# Substitutions in a helical minibinder against an RCK C-terminal domain

The target was an RCK C-terminal domain-containing protein, of which this sequence may represent a single domain.

Target sequence: MLIKLTEVCNNNAVTSRQTFLLREIFINPHQVVMIREDFRLKELNESGMIKEGLSPDHRFSKLTINRGQSGAEIVVVGDPTTIEEILQGSGPQLLRG

Starting binder sequence: SKEKRELIKYAHEEGGVTINEILMVYDIAEFIREELGLSKEEEDRAFILILKMLIAIKAKQRQ

Here is the predicted structure of the unmutated complex.
Amino acid sequence: MLIKLTEVCNNNAVTSRQTFLLREIFINPHQVVMIREDFRLKELNESGMIKEGLSPDHRFSKLTINRGQSGAEIVVVGDPTTIEEILQGSGPQLLRG
Amino acid sequence: SKEKRELIKYAHEEGGVTINEILMVYDIAEFIREELGLSKEEEDRAFILILKMLIAIKAKQRQ
């Protein structure tokens, strides 16, 4: 079962300057090995560098994903506690009521 | 801090530094903090110094 999160990723525009964009990503929660708050993105967002009009109060998490040969890191919208709860709610949790 | 935020904005808008490069400077400063047992304030100072160095490198590449 995959979990839908909001990823902060680079805009693939052709121009020389890169910007962020927000898009949906579906993650296998069993492949997430670490969650850490991303204060870099919080500061960039507070400076208006992520997306025009995005609330400065958003918090961000960096997830380390096990992809076999190589680990990958992604950044998602949401604090680590919220993301961890979302990931647990999608897993085989007998106590999720 | 205000100095850090203003430097980030300048680096990107005027200094030729990409967002991915700014993120890398964050990661470098964090690595240095972890390796040397630095305070948060010392990490911010390291960030500022590294970003200023990158801005200077970009300016030299443009001449």
């Amino acid at each position: 079962m995959l979990i839908k999160l909001t990823e902060v990723c680079n805009n693939n525009a052709v121009t020389s300057r890169q910007t962020f964009l927000l898009r949906e990503i579906f993650i296998n929660p069993h492949q997430v090995v670490m969650i850490r708050e991303d204060f870099r993105l919080k500061e960039l967002n507070e400076s208006g560098m992520i997306k025009e009009g995005l609330s400065p109060d958003h918090r961000f998490s960096k997830l380390t994903i096990n992809r076999g040969q190589s680990g990958a890191e992604i950044v998602v919208v949401g604090d680590p506690t919220t993301i961890e709860e979302i990931l647990q709610g999608s897993g085989p949790q007998l106590l999720r009521g | 801090s205000k100095e850090k935020r203003e430097l980030i904005k300048y680096a990107h808008e005027e200094g030729g530094v990409t967002i991915n490069e700014i993120l890398m400077v964050y990661d470098i400063a964090e690595f240095i903090r972890e390796e040397l047992g630095l305070s948060k304030e010392e990490e911010d100072r390291a960030f500022i110094l590294i970003l200023k160095m990158l801005i200077a490198i970009k300016a030299k590449q443009r001449q």

The site comprised a helical stretch of the target, bearing R40, E43, L44, E46 and S47, and neighboring loops that included N10, S16 to F20, G48 and M49. From helix 1 of the starting binder, K4 formed a salt bridge with target E43, and H12 rested on target M49. From helix 2, I19, L23 and Y26 covered the surface around target F20 and L44, N20 hydrogen-bonded to target N10, and D27 paired with target R40.

All structures and changes in binding were computed, and none was confirmed by measurement. Each step made substitutions in the running best, initially the starting binder.

## Helix 1 and the target loops

Step 1, K9N/H12F, was predicted to be favorable for binding. Whereas H12 had packed only against target M49, F12 also lay along target R17, Q18 and T19, and binder E13 gained a salt bridge to R17. N9 merely grazed the target. The less polar phenyl ring probably suited this loop surface, although the two substitutions were not separated. Both were carried forward.

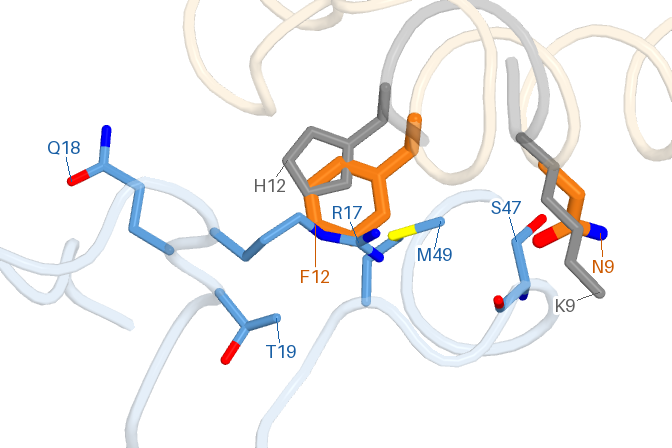
K9N/H12F beside target R17, Q18, T19 and M49, with old side chains in gray, new ones in orange and target residues in blue. Throughout, dashed lines are the polar contacts of just the one model drawn; a bond that most other predictions lack is treated as absent in the text.

## The hydrophobic center and its charged border

Carrying I22N/L23W in step 2, the binder was expected to be far weaker than the running best. L23 had nestled against target F20, R40 and L44, with I22 brushing L44, but the variant could not be placed reliably on the target. Tryptophan may have been too bulky, or asparagine too polar to replace isoleucine.

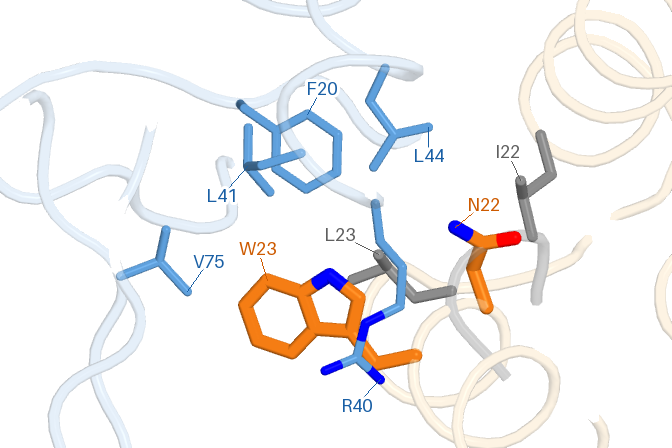
I22N/L23W with target F20, R40, L41 and L44.

Incorporating K4E in step 3 was predicted to reduce affinity. The salt bridge to target E43 gave way to two negative charges in close proximity, and binder Y26 lost its hydrogen bond to the same glutamate. These losses apparently outweighed new packing by binder R5 and I8.

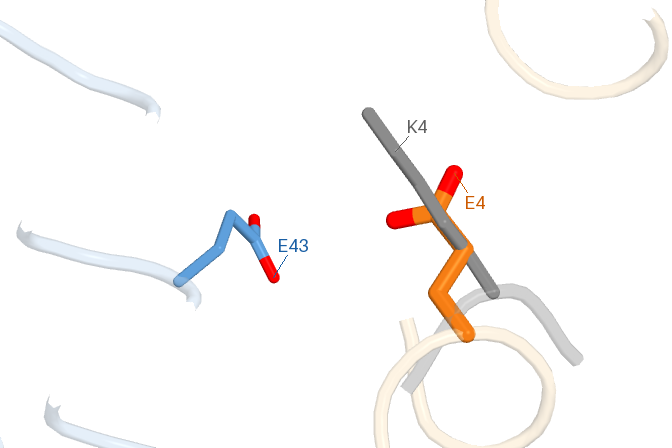
K4E opposite target E43.

In step 4, the modelled complex with the I8K/I19V variant was less tight than that with the running best. K8 added a salt bridge and a hydrogen bond to target E43, while V19 kept target F20 but exchanged M49 for T19. Charged groups give up favorable interactions with water on entering an interface, so the new bonds may not have repaid their cost. The shorter valine could also have contributed.

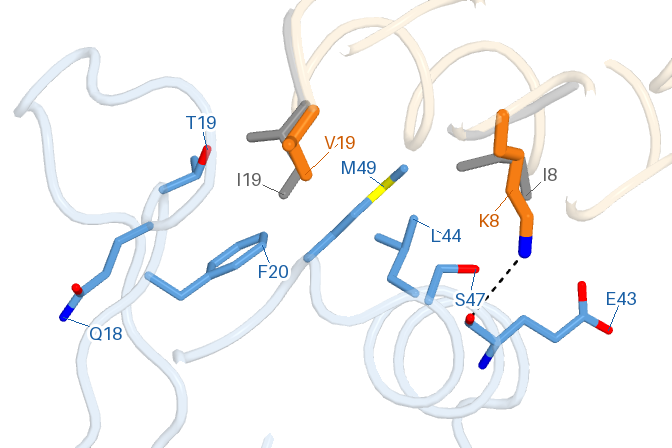
I8K/I19V among target T19, F20, E43, L44 and M49.

In step 5, the computed affinity of the I19Y/L23S variant decreased. Y19 reached target N10, F20 and L44 but left M49, and S23 retained only a glancing contact with target R40. Binder F12 and Y26 also lost some packing. A small polar serine probably covered the hydrophobic center poorly, though the enlargement at position 19 may have mattered too.

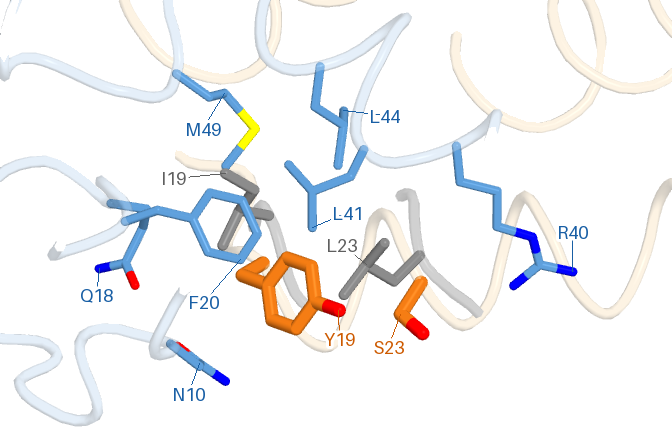
I19Y/L23S with target N10, F20, R40, L44 and M49.

Step 6, L23V, had a favorable predicted effect. Valine still packed against target F20 and R40 but no longer against L44, so the contacts alone did not explain the gain. A compact nonpolar side chain may have let helix 2 settle more comfortably. This variant became the running best.

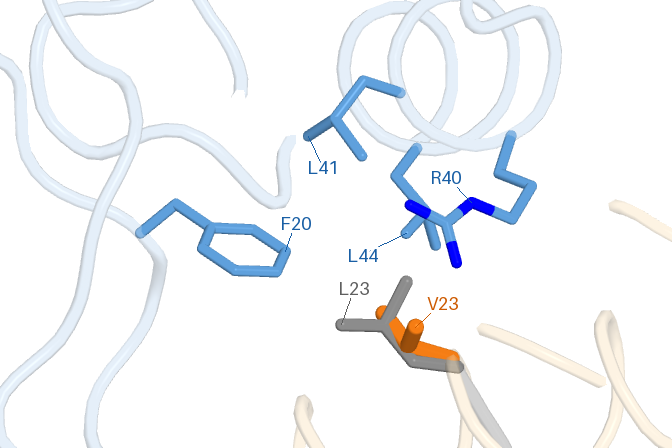
L23V facing target F20, R40, L41 and L44.

## The aromatic contacts and their aliphatic neighbors

With F12T/T18K in step 7, the binder was predicted to be much weaker than the running best. F12 had spanned target R17, Q18, T19 and M49 and made a backbone hydrogen bond to R17, whereas T12 only skimmed R17 and M49. Binder position 18 shifted its contact from target S16 to V14. Loss of the ring was a plausible cause, but was not isolated here.

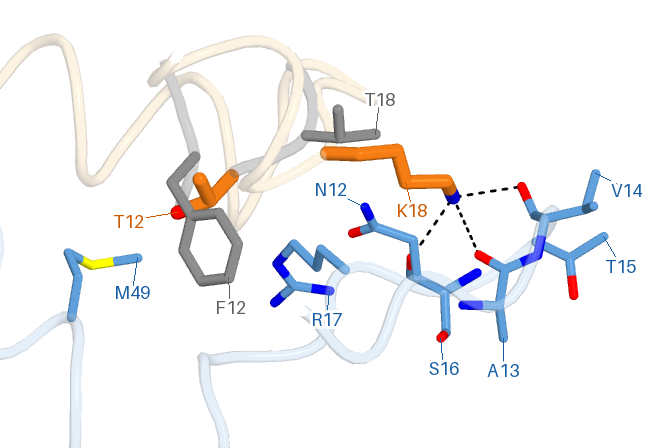
F12T/T18K near target V14, S16, R17 and M49.

Introducing V23Q/Y26Q in step 8 was expected to reduce affinity sharply. V23 had contacted target F20 and R40, while Y26 had lain across target R40, E43 and L44 and hydrogen-bonded to E43. No dependable bound arrangement emerged for the variant. Flexible, polar glutamines presumably could not replace this packing, though the share of each was unknown.

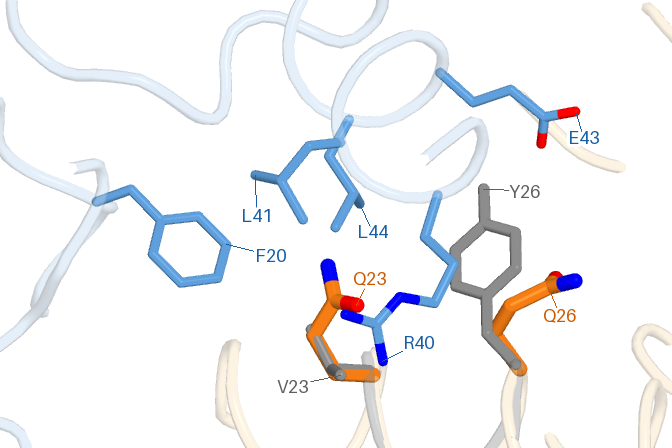
V23Q/Y26Q superimposed on the earlier design's pose, with target F20, R40, E43 and L44.

In step 9, the complex with the I19F variant was predicted to be far less tight than that with the running best. I19 had fitted among target F20, L44 and M49, and with phenylalanine there the binder's placement became uncertain. Since both residues are hydrophobic, size or shape was the likely difficulty, consistent with the decline of the Y19-containing variant in step 5.

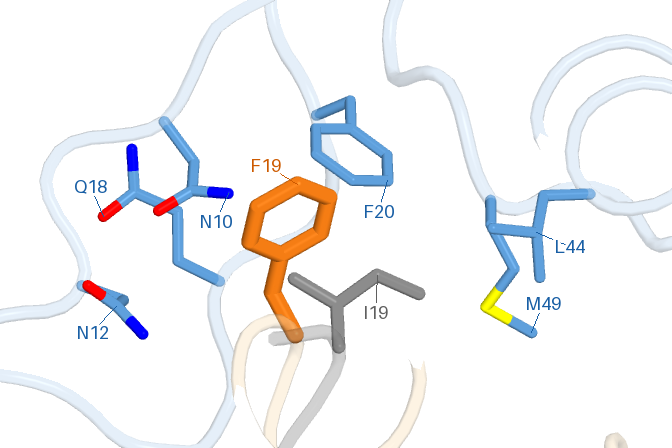
I19F superimposed on the earlier design's pose, with target F20, L44 and M49.

In step 10, the predicted affinity of the N9K/I19V variant was roughly maintained. Position 9 stayed peripheral, and V19 kept target F20 and M49 while trading L44 for T19. Elsewhere, gains along helix 1 accompanied losses that included the salt bridge from binder E13 to target R17. Valine thus seemed tolerable in this setting, but the running best was retained.

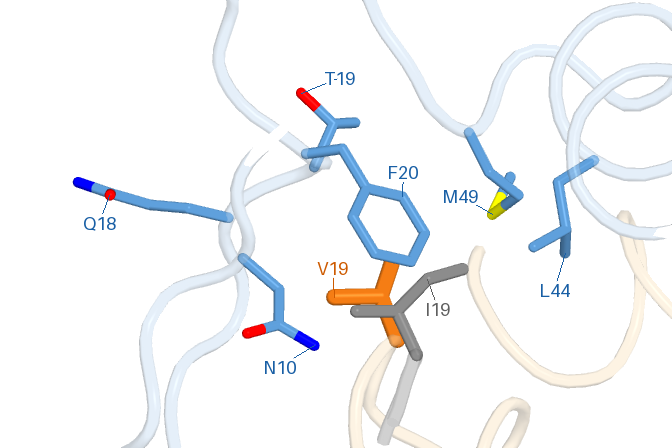
I19V among target T19, F20, L44 and M49.

Step 11, I19V/V23L, was computed to be strongly unfavorable. V19 now packed only against target F20, although L23 regained target L44. Together with steps 6 and 10, this suggested that the two positions were coupled: the longer leucine may have held helix 2 where a shortened residue 19 could not reach target M49.

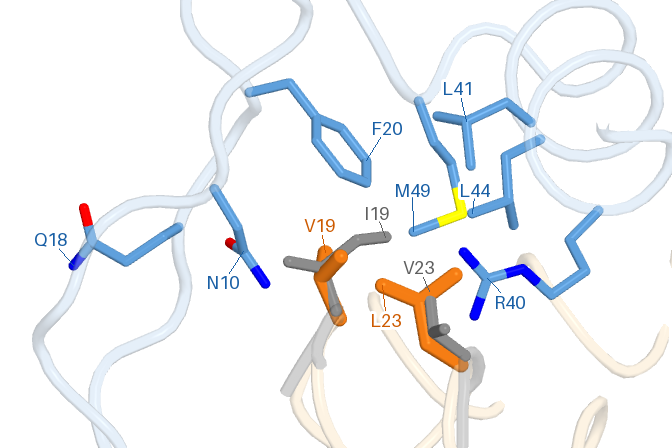
I19V/V23L with target F20, R40, L44 and M49.

## Helix 1 between the target helix and loops

Carrying R5L/N9R in step 12, the binder was predicted to be stronger than the running best. R5 had only brushed the target, whereas L5 packed against target E43 and E46 and made a backbone hydrogen bond to S47. R9 remained loosely associated with the rim near target E46. Binder K4 and I8 gained packing and E30 formed a salt bridge with target R40, while binder E13 lost its salt bridge and V23 its packing. Leucine may have suited the aliphatic portions of the glutamates, but neither substitution could be credited alone. Both were carried forward.

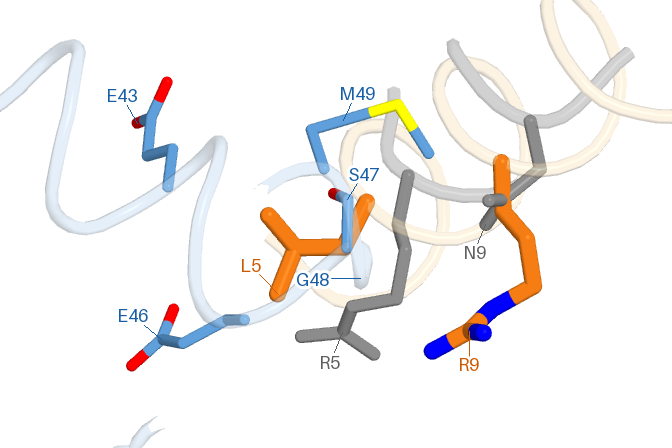
R5L/N9R along target E43, E46, S47, G48 and M49.

Incorporating F12V in step 13 greatly reduced the predicted affinity. Valine kept target M49 but lost the packing against R17, Q18 and T19, along with the backbone hydrogen bond. This single substitution indicated that hydrophobicity was insufficient at position 12, where a broad ring was probably needed to span the loops.

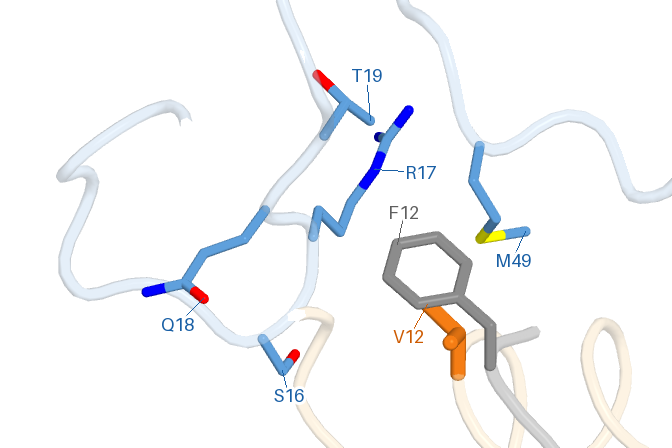
F12V beside target R17, Q18, T19 and M49.

In step 14, the L5V/F12H variant was modelled to bind less tightly than the running best. V5 preserved leucine's contacts and added packing against target S47, but H12 held only target M49, as it had at the start. The contacts pointed to the smaller, more polar ring as the likelier cause, without excluding an effect of L5V.

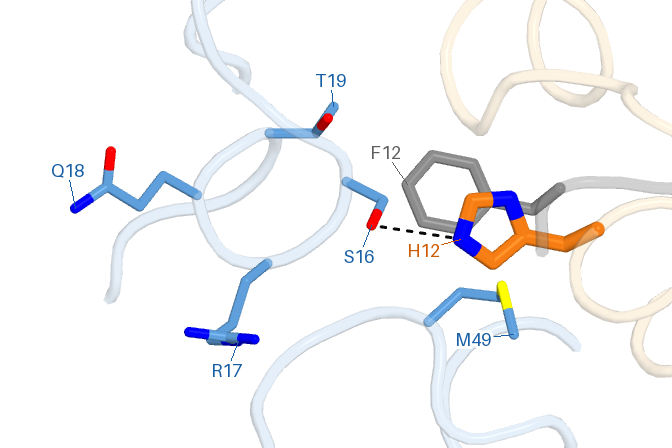
F12H beside target R17, Q18, T19 and M49.

In step 15, the computed affinity of the R9A/E13A variant was essentially unchanged. Both original side chains had made only marginal contact, R9 around target E46 to M49 and E13 at target R17, and the alanines were similarly marginal. Neither long side chain appeared essential. The running best stayed as it was.

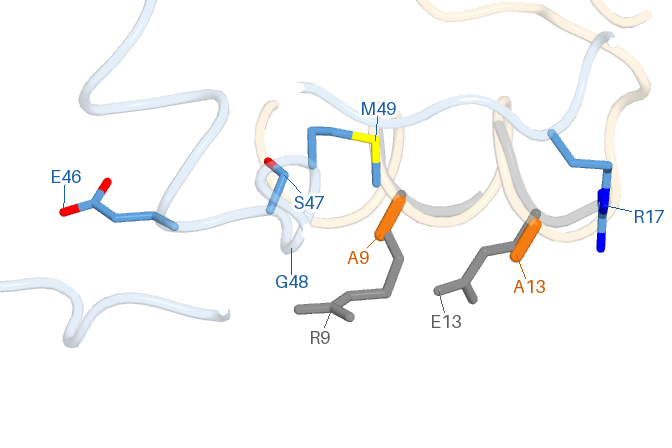
R9A/E13A near target R17, E46, S47 and M49.

Step 16, R9E, was unfavorable in the prediction. E9 scarcely reached target S47 and M49, and binder E30 lost its salt bridge to target R40. Because alanine had been tolerated in step 15, the added negative charge was a likelier cause than the missing arginine, perhaps through repulsion from target E43 and E46.

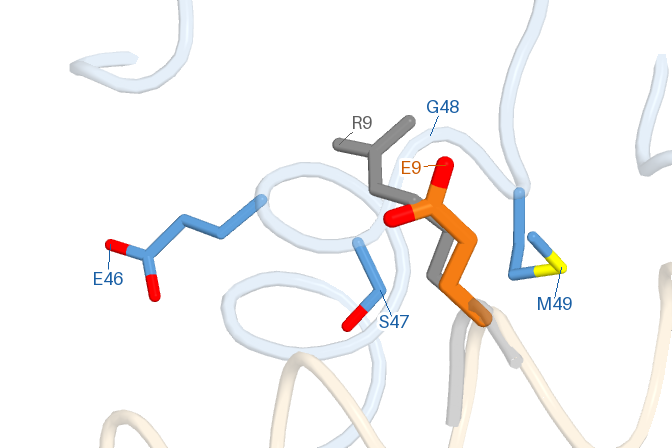
R9E near target E46, S47, G48 and M49.

## The whole interface

The best design overall was that of step 12. It differed from the start by R5L/K9R/H12F/L23V, was predicted to bind far better, and had a confidently modelled interface.

Final binder sequence: SKEKLELIRYAFEEGGVTINEIVMVYDIAEFIREELGLSKEEEDRAFILILKMLIAIKAKQRQ

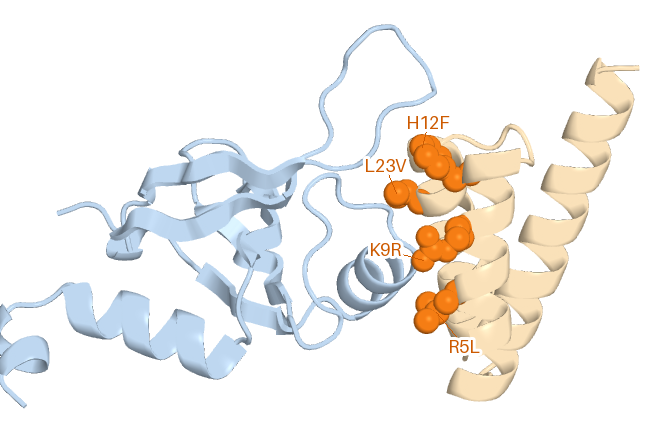
The final complex, with the target in pale blue, the binder in pale orange and side chains that differ from the start as orange spheres.

The predictions favored a binder with closely fitted hydrophobic side chains: phenylalanine at position 12 across target R17 to T19 and M49, isoleucine at 19 against target F20 and M49, and a compact valine at 23. The best design also placed Y26 over target R40 and L44, and L5 and I8 along the target helix. Its polar contacts matched the site, with K4 and Y26 bonding to target E43, D27 and E30 to target R40, and N20 to target N10.

The predictions disfavored negative charge at binder positions 4 and 9, smaller or more polar residues at 12, and aromatic rings at 19. Variants with a bulky or polar residue at 23, or glutamine at 26, also fared poorly, although these came in paired substitutions. Positions 9 and 13 tolerated alanine. Overall, side-chain fit and compatible charge appeared to matter more than simply adding contacts.